The target is a phage protein.

Target sequence: MGIRENQPNAYSLYESDGWEMLRVLPRDDGTFYLSNKGGMSDKHFKTSVTKDELAKMKRKHKLFRKEELQQQTTIDEFLF

Starting nanobody, numbered sequentially from its first residue: EVQLVESGGGLVQAGGSLRLSCAASGFSIRSYNSYWYRQAPGKEREWVAAINTGGRIKYADSVKGRFTISRDNSKNTVYLQMNSLKPEDTAVYYCNVNTDTGGDNYDEYWGQGTQVTVSS

Every structure, contact and outcome described here was computed by a model; none was measured in an experiment.

### Candidate 1: Tyr106Asp

The first mutation, Tyr106Asp, fell in CDR3 of the nanobody, and the candidate was predicted to bind more weakly than the starting design. In that design, Tyr106 packed on the target's Ala10 and Arg23, while its backbone hydrogen-bonded with the backbone of Gln7 and Ala10. With aspartate there, the model gave no placement reliable enough to read contacts from. A likely reason is that aspartate is small and charged, and cannot replace the broad aromatic surface of tyrosine. The starting design remained the reference.

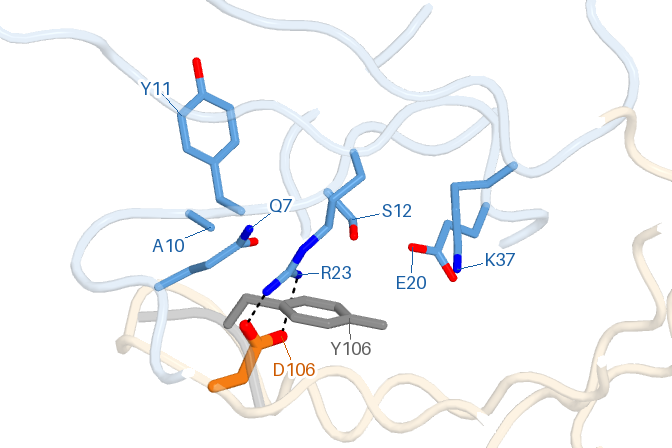
Close-up of Tyr106Asp, with the old side chain in gray, the new one in orange and target residues, including Gln7, Ala10 and Arg23, in blue. In every panel, a dashed line is a polar contact in that particular model; the text follows the consensus of the predictions, so the two can differ.

### Candidate 2: Gly103Tyr

Gly103Tyr, also in CDR3, gave a candidate predicted to bind more tightly than the reference. Gly103 had no side chain to offer, but its backbone hydrogen-bonded to the target's Arg65 and Glu67. Tyr103 instead packed on Glu67. Elsewhere, Asn33 gained a hydrogen bond to Glu20 and Asp100 a salt bridge with Lys66, while Trp110 lost its hydrogen bond to Glu5 and its packing there. The gain probably reflects the added side-chain surface at a position that had none. This candidate became the new reference, so Tyr103 was carried forward.

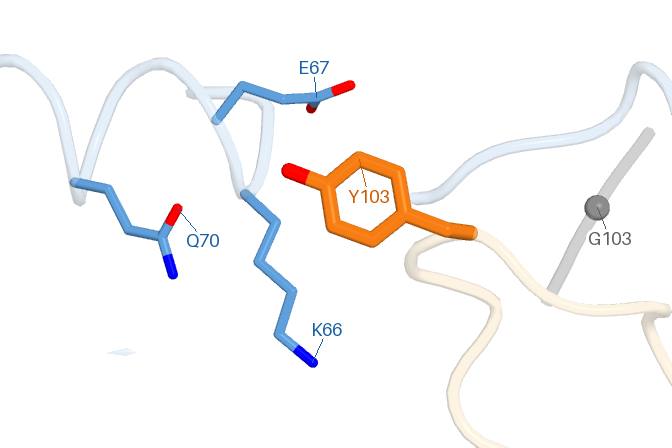
Close-up of Gly103Tyr, with the old binder laid onto the new pose and target residues Lys66, Glu67 and Gln70 shown.

### Candidate 3: Asn96Asp

Next came Asn96Asp, at the start of CDR3, and this candidate was predicted to bind more weakly than the reference. Asn96 had hydrogen-bonded to the target's Lys37, and Asp96 formed a salt bridge with the same lysine. Taken alone, that looks like a fair exchange. Other contacts shifted, however: Arg56 gained a salt bridge with Glu15, but Asn33 lost its hydrogen bond to Glu20, Asp100 its salt bridge with Lys66, and Tyr109 its hydrogen bond to Arg4. The losses elsewhere may have outweighed the local gain in charge pairing. The reference was unchanged.

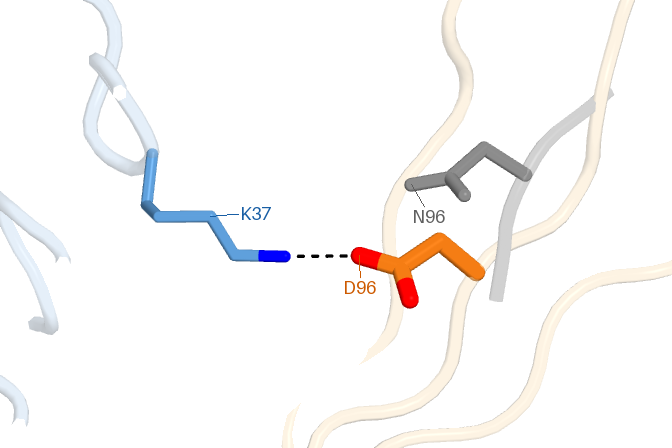
Close-up of Asn96Asp beside the target's Lys37.

### Candidate 4: Asp100Asn

Asp100Asn, in the middle of CDR3, was predicted to weaken binding relative to the reference. Asp100 had hydrogen-bonded to the target's Tyr14, packed on it, and formed a salt bridge with Lys66. Asn100 kept the hydrogen bond to Tyr14, added others to Ser12 and Glu20, and packed on Glu20. Hydrogen bonds from Asn33 to Glu20 and from Tyr109 to Arg4 disappeared. Asparagine is close to aspartate in size but carries no charge, so the loss of the salt bridge with Lys66 is a plausible reason. Asp100 stayed in the reference.

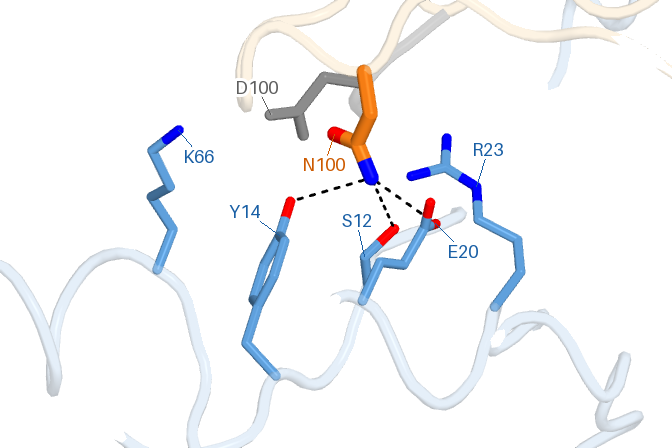
Close-up of Asp100Asn, with target residues including Ser12, Tyr14, Glu20 and Lys66.

### Candidate 5: Arg56Lys and Asn96Met

Two mutations were made together here, Arg56Lys in CDR2 and Asn96Met in CDR3, and the pair was predicted to bind far more weakly than the reference. Arg56 had formed a salt bridge with the target's Asp17 and packed on Trp19; Asn96 had hydrogen-bonded to Lys37. The model could not settle on a trustworthy position for the variant, so its new contacts are unknown. Lysine keeps the positive charge of arginine, whereas methionine cannot keep the side-chain hydrogen bond of asparagine. That may have contributed, but the two effects cannot be separated. The reference kept both original residues.

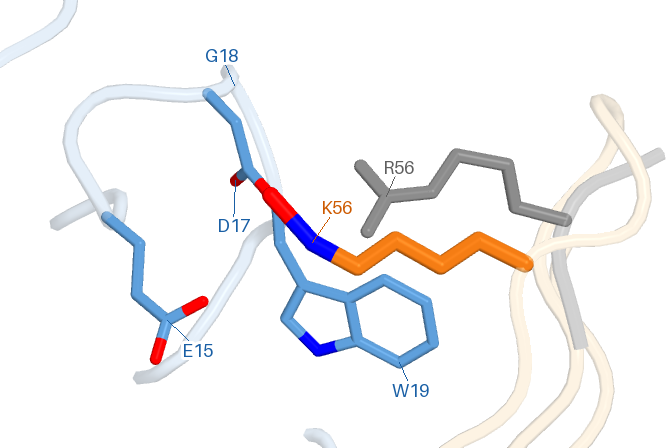
Close-up of Arg56Lys, with target residues Glu15, Asp17, Gly18 and Trp19.

### Candidate 6: Tyr103Asn and Glu108Asn

This candidate combined Tyr103Asn and Glu108Asn, both in CDR3, and was predicted to bind far more weakly than the reference. Tyr103 had packed on the target's Glu67. Glu108 had mixed surroundings, with a salt bridge to Lys37 but a like charge, Glu5, close by. Asparagine at 108 would relieve that repulsion, yet it would also give up the charge that pairs with Lys37, which may be part of the explanation. No dependable pose was produced, and the pair leaves the share of each mutation open. The reference was kept.

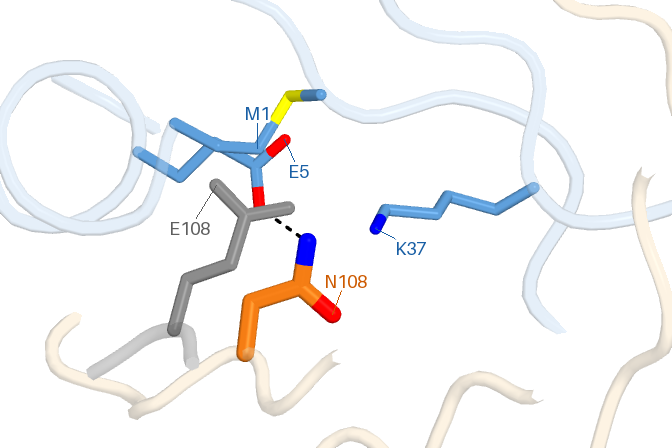
Close-up of Glu108Asn, with target residues Met1, Glu5 and Lys37.

### Candidate 7: Asn98Lys and Tyr106Asn

Asn98Lys and Tyr106Asn, again both in CDR3, were tried together, and the result was predicted to be far weaker binding than the reference. Asn98 had hydrogen-bonded to the target's Lys37, and Tyr106 had packed on Arg23. The variant's own contacts could not be read, for want of a reliable pose. Both new side chains look ill-matched on simple grounds: lysine brings a positive charge towards Lys37, and asparagine lacks the aromatic ring of tyrosine. Which mattered more cannot be told. Neither mutation was carried forward.

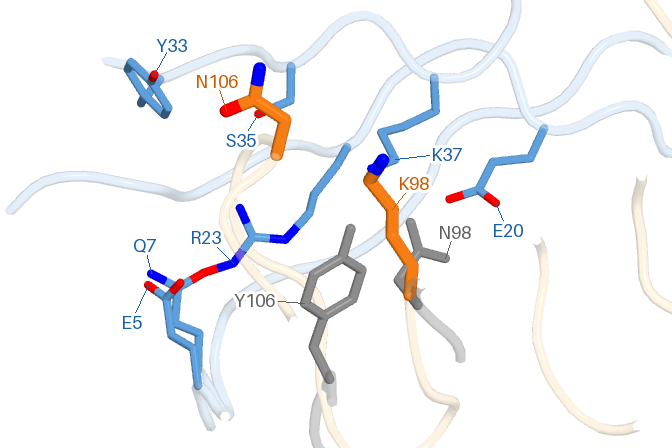
Close-up of Tyr106Asn and Asn98Lys, with the variant laid onto the earlier design's pose and target residues including Arg23 and Lys37.

### Candidate 8: Asn105Ala

Asn105Ala, towards the end of CDR3, was predicted to make binding far weaker than in the reference. That is striking, because Asn105 made only slight contact with the target's Asn6 and Pro8. The alanine variant had no pose that could be trusted. Alanine is smaller and lacks the polar amide of asparagine, which may matter, but the listed contacts do not account for so large a drop. Asn105 remained in the reference.

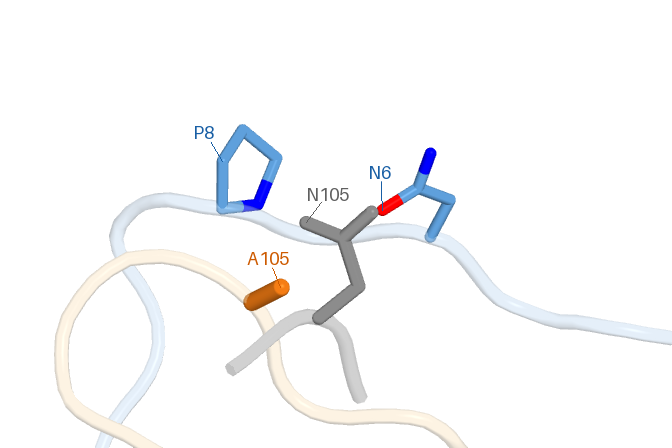
Close-up of Asn105Ala, with target residues Asn6 and Pro8.

### Candidate 9: Asn105Gln

The same position was changed again, this time by Asn105Gln, and the candidate was predicted to bind about as tightly as the reference. The marginal contact with Asn6 and Pro8 gave way to an equally marginal one with the target's Arg4. Glutamine carries the same amide group as asparagine on a longer side chain, so retained polarity may be why this change was tolerated. With no clear advantage, it was not carried forward.

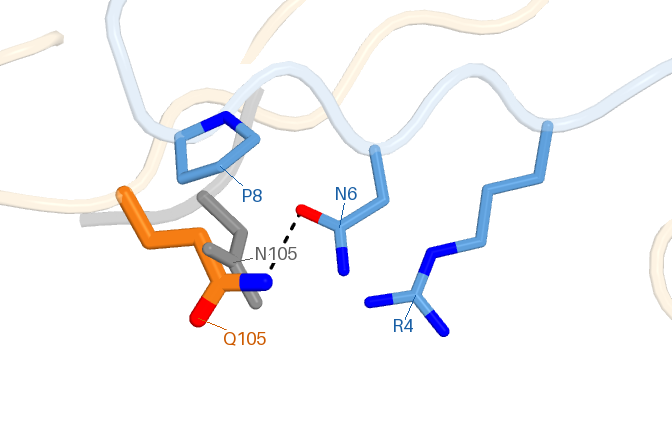
Close-up of Asn105Gln, with target residues Arg4, Asn6 and Pro8.

### Candidate 10: Tyr106Asp

Tyr106Asp returned, now alongside Tyr103, and was predicted to bind far more weakly than the reference. Tyr106 was packing on the target's Arg23. One might expect an aspartate to pair with that arginine, but the model offered no convincing pose in which to see it. As before, the loss of aromatic surface is the simplest explanation. Tyr106 stayed in the reference.

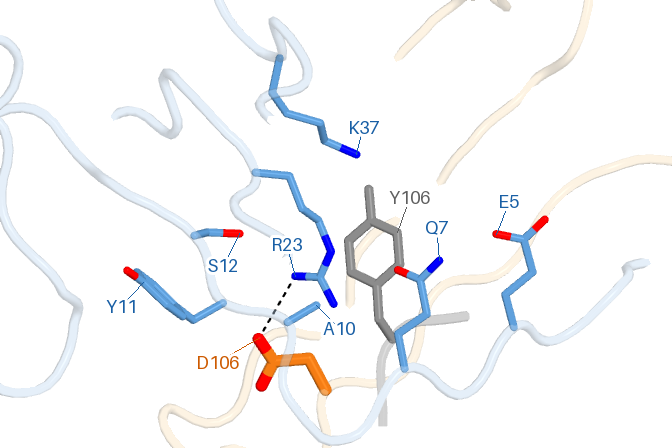
Close-up of Tyr106Asp in the design carrying Tyr103, with target residues including Gln7, Ala10 and Arg23.

### Candidate 11: Lys58Arg

Lys58Arg, in CDR2, was predicted to bind far more tightly than the reference. Both side chains formed a salt bridge with the target's Glu15 and packed on Trp19, so the kinds of contact did not change. Asp100 even lost its hydrogen bond to Tyr14 and its salt bridge with Lys66. Arginine's larger, flat charged group may serve an acid and an aromatic ring together better than lysine does, though the contacts alone do not show why the gain was so large. This candidate became the reference, now carrying Tyr103 and Arg58.

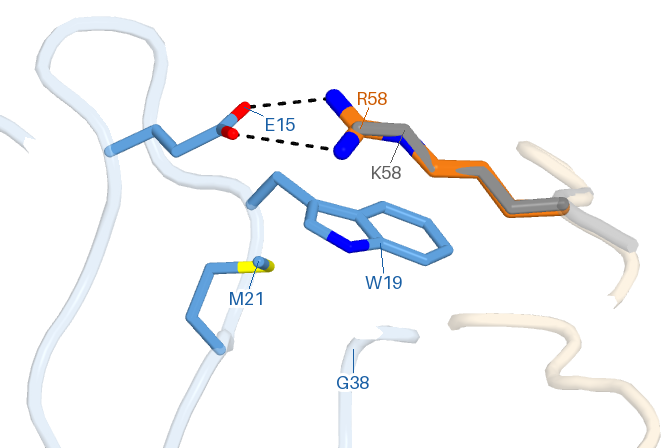
Close-up of Lys58Arg, with target residues including Glu15 and Trp19.

### Candidate 12: Arg58Ser

With Arg58Ser, the same CDR2 position changed once more, and binding was predicted to be far weaker than in the reference. Ser58 still packed on the target's Trp19 but lost the salt bridge with Glu15. Arg56 took up a salt bridge with Glu15, and Tyr106 gained a hydrogen bond to Glu20, while Tyr109 lost its hydrogen bond to Arg4. Serine is short and uncharged, so it probably cannot replace what arginine supplied, even with Arg56 pairing with the same acid. Arg58 was retained.

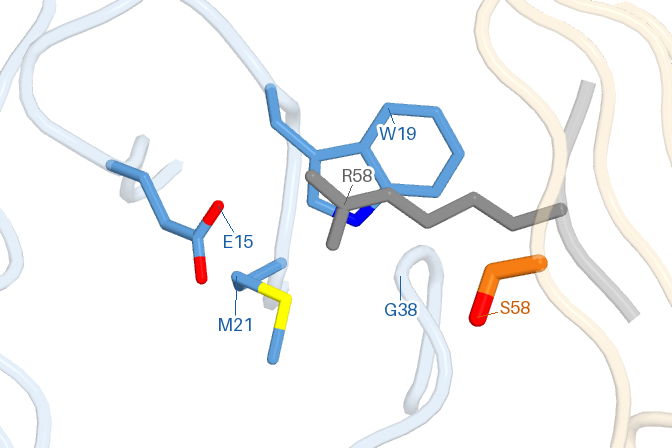
Close-up of Arg58Ser, with target residues including Glu15 and Trp19.

### Candidate 13: Tyr35Asn and Glu108Ile

Tyr35Asn in CDR1 and Glu108Ile in CDR3 were introduced together, and the candidate was predicted to bind far more weakly than the reference. Tyr35 had hydrogen-bonded to the target's Glu20 and packed on Lys37. Glu108 had formed a salt bridge with Lys37 and a backbone-to-backbone hydrogen bond with Glu5, despite the like charge there. The variant's contacts could not be determined with any assurance. Isoleucine cannot pair with a lysine, and asparagine has no aromatic ring; either loss could contribute, and the pair does not separate them. The reference stood.

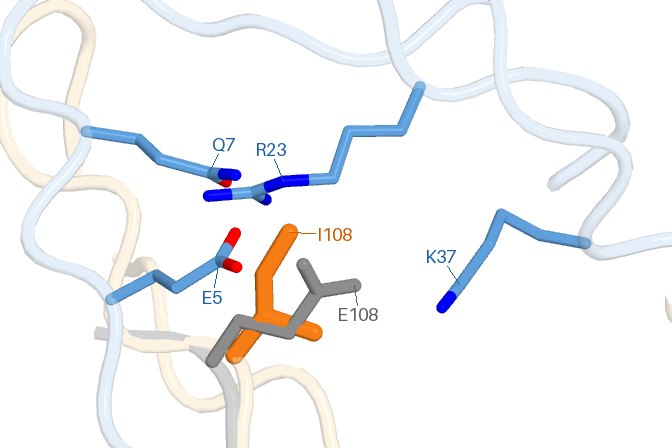
Close-up of Glu108Ile, with the variant laid onto the earlier design's pose and target residues including Glu5 and Lys37.

### Candidate 14: Asp107Leu

Asp107Leu, near the end of CDR3, was predicted to leave binding about as tight as in the reference. Asp107 had formed a salt bridge with the target's Arg4, whereas Leu107 made only glancing contact with Arg4 and Glu5. Tyr109 also lost its hydrogen bond to Arg4, but Glu108 gained a salt bridge with Arg23. That new charge pair may have offset the lost one. Asp107 stayed in the reference.

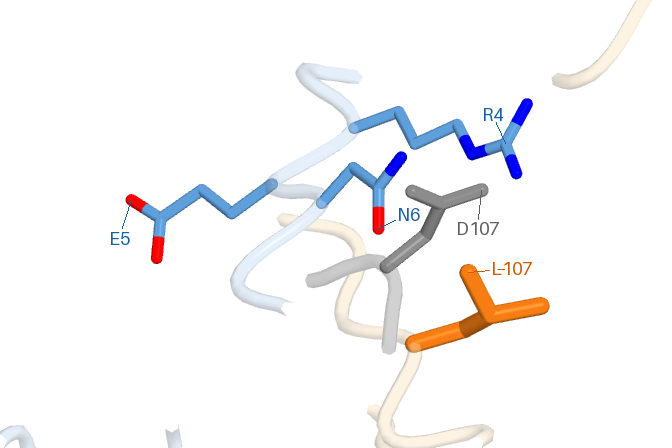
Close-up of Asp107Leu, with target residues Arg4, Glu5 and Asn6.

### Candidate 15: Tyr106Phe

Tyr106Phe removed only a hydroxyl group, and the candidate was predicted to bind about as tightly as the reference. Both residues packed on the target's Gln7 and kept the backbone-to-backbone hydrogen bond with it. The result suggests that the aromatic ring matters more here than the hydroxyl. Tyr106 was kept.

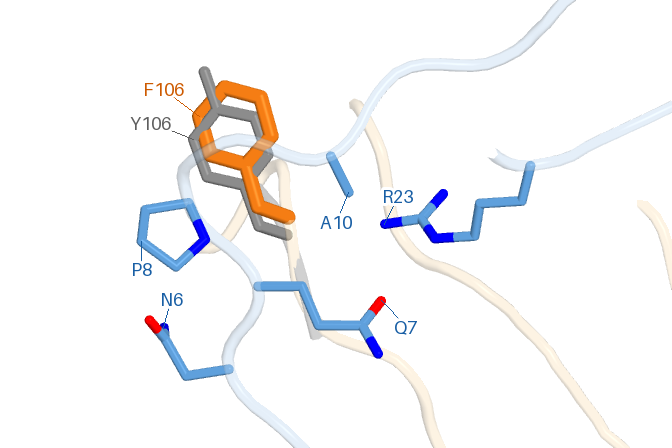
Close-up of Tyr106Phe, with target residues including Gln7, Ala10 and Arg23.

### Candidate 16: Asn98Gly and Asp107Glu

Asn98Gly and Asp107Glu, both in CDR3, were made together, and the candidate was predicted to bind more tightly than the reference. Asn98 had packed on the target's Arg23 and hydrogen-bonded to Lys37; Gly98 made no lasting contact. Asp107 had formed a salt bridge with Arg4, while Glu107 only grazed Arg4, Glu5 and Asn6. The direct contacts therefore declined at both sites. Asp100, however, gained packing on Ser12 and hydrogen bonds to the Ser12 backbone and to Tyr14. The improvement may come from this better use of Asp100, but neither mutation can be credited alone. Both entered the new reference.

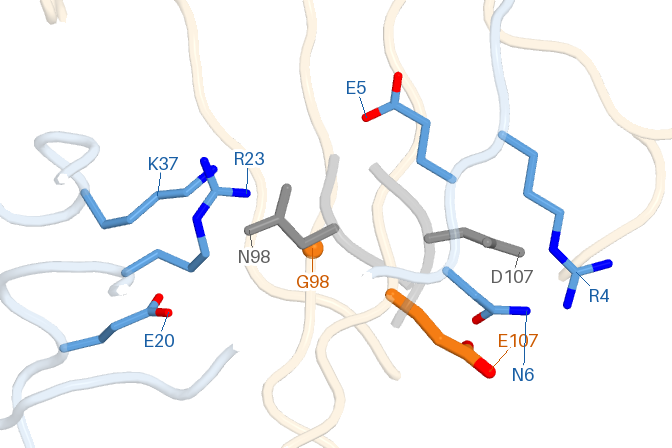
Close-up of Asp107Glu and Asn98Gly, with target residues including Arg4, Arg23 and Lys37.

### Candidate 17: Arg58Val and Tyr106Leu

Arg58Val in CDR2 and Tyr106Leu in CDR3 were paired, and the candidate was predicted to bind far more weakly than the reference. Arg58 had formed its salt bridge with the target's Glu15 and packed on Trp19; Tyr106 had packed on Ala10, Arg23 and Lys37. The model found no pose worth interpreting. Valine has no charge to offer Glu15 and leucine has no aromatic ring, so both changes may have hurt, in unknown proportion. The reference was unchanged.

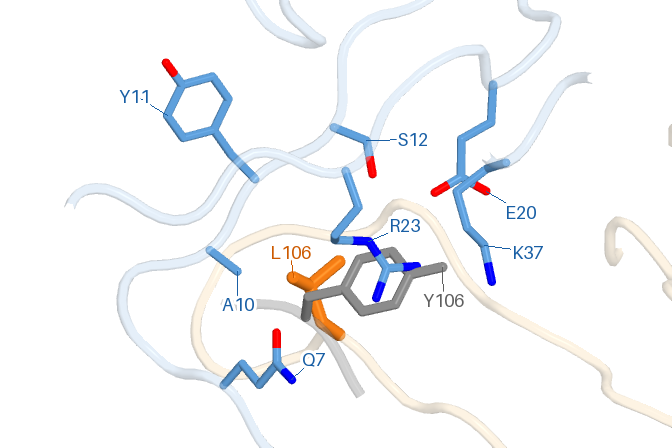
Close-up of Tyr106Leu, with target residues including Gln7, Ala10, Arg23 and Lys37.

### The best design and what this target wants

The overall best was the candidate with Asn98Gly and Asp107Glu, which also carried Gly103Tyr and Lys58Arg. It was predicted to bind far more tightly than the starting design.

Final nanobody sequence: EVQLVESGGGLVQAGGSLRLSCAASGFSIRSYNSYWYRQAPGKEREWVAAINTGGRIRYADSVKGRFTISRDNSKNTVYLQMNSLKPEDTAVYYCNVGTDTGYDNYEEYWGQGTQVTVSS

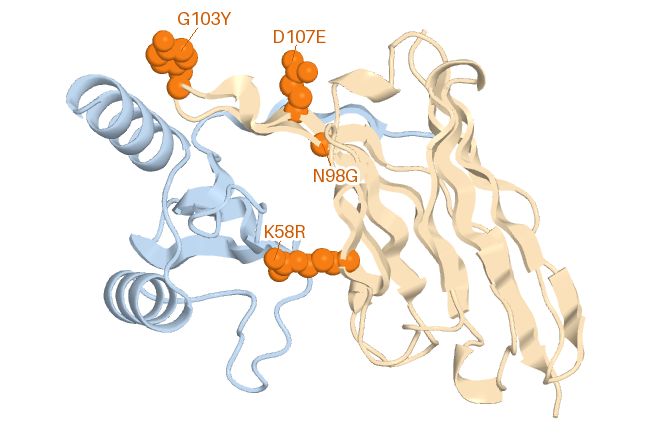
The whole final complex, with the target in pale blue, the binder in pale orange and the side chains that differ from the start as orange spheres.

The predictions favor a binder that meets the target's Glu15, Asp17 and Trp19 with arginines from CDR2. Position 58 has the clearest evidence: arginine was favored over lysine and strongly over serine, so a short, uncharged side chain is best avoided. Arg56 pairs with Asp17 and packs on Trp19, but its only substitution was tested alongside another, so its own importance is less certain.

In CDR3, position 106 calls for an aromatic side chain against Ala10, Arg23 and Lys37. Phenylalanine matched tyrosine, while aspartate was disfavored twice; asparagine and leucine also appeared in much weaker candidates, though never alone. Position 100 favors aspartate over asparagine, position 96 favors asparagine over aspartate, and position 105 favors a polar amide over alanine. Tyrosine at 103 was preferred to glycine, even though it makes no notable contact in the final model.

Glu108 pairs with Arg23 and Lys37, and Tyr35 reaches Glu20 and Lys37. Keeping both seems prudent, although their replacements were tested only in combinations. Position 107 looks tolerant, since leucine there changed little. Glycine at 98 is acceptable alongside Glu107, while lysine near Lys37 is a doubtful choice, though it too was tested only in a pair.

The broader lesson is to match charge and aromatic surface to this target, and to check what a mutation does to its neighbors: a new salt bridge at one position did not guarantee tighter predicted binding.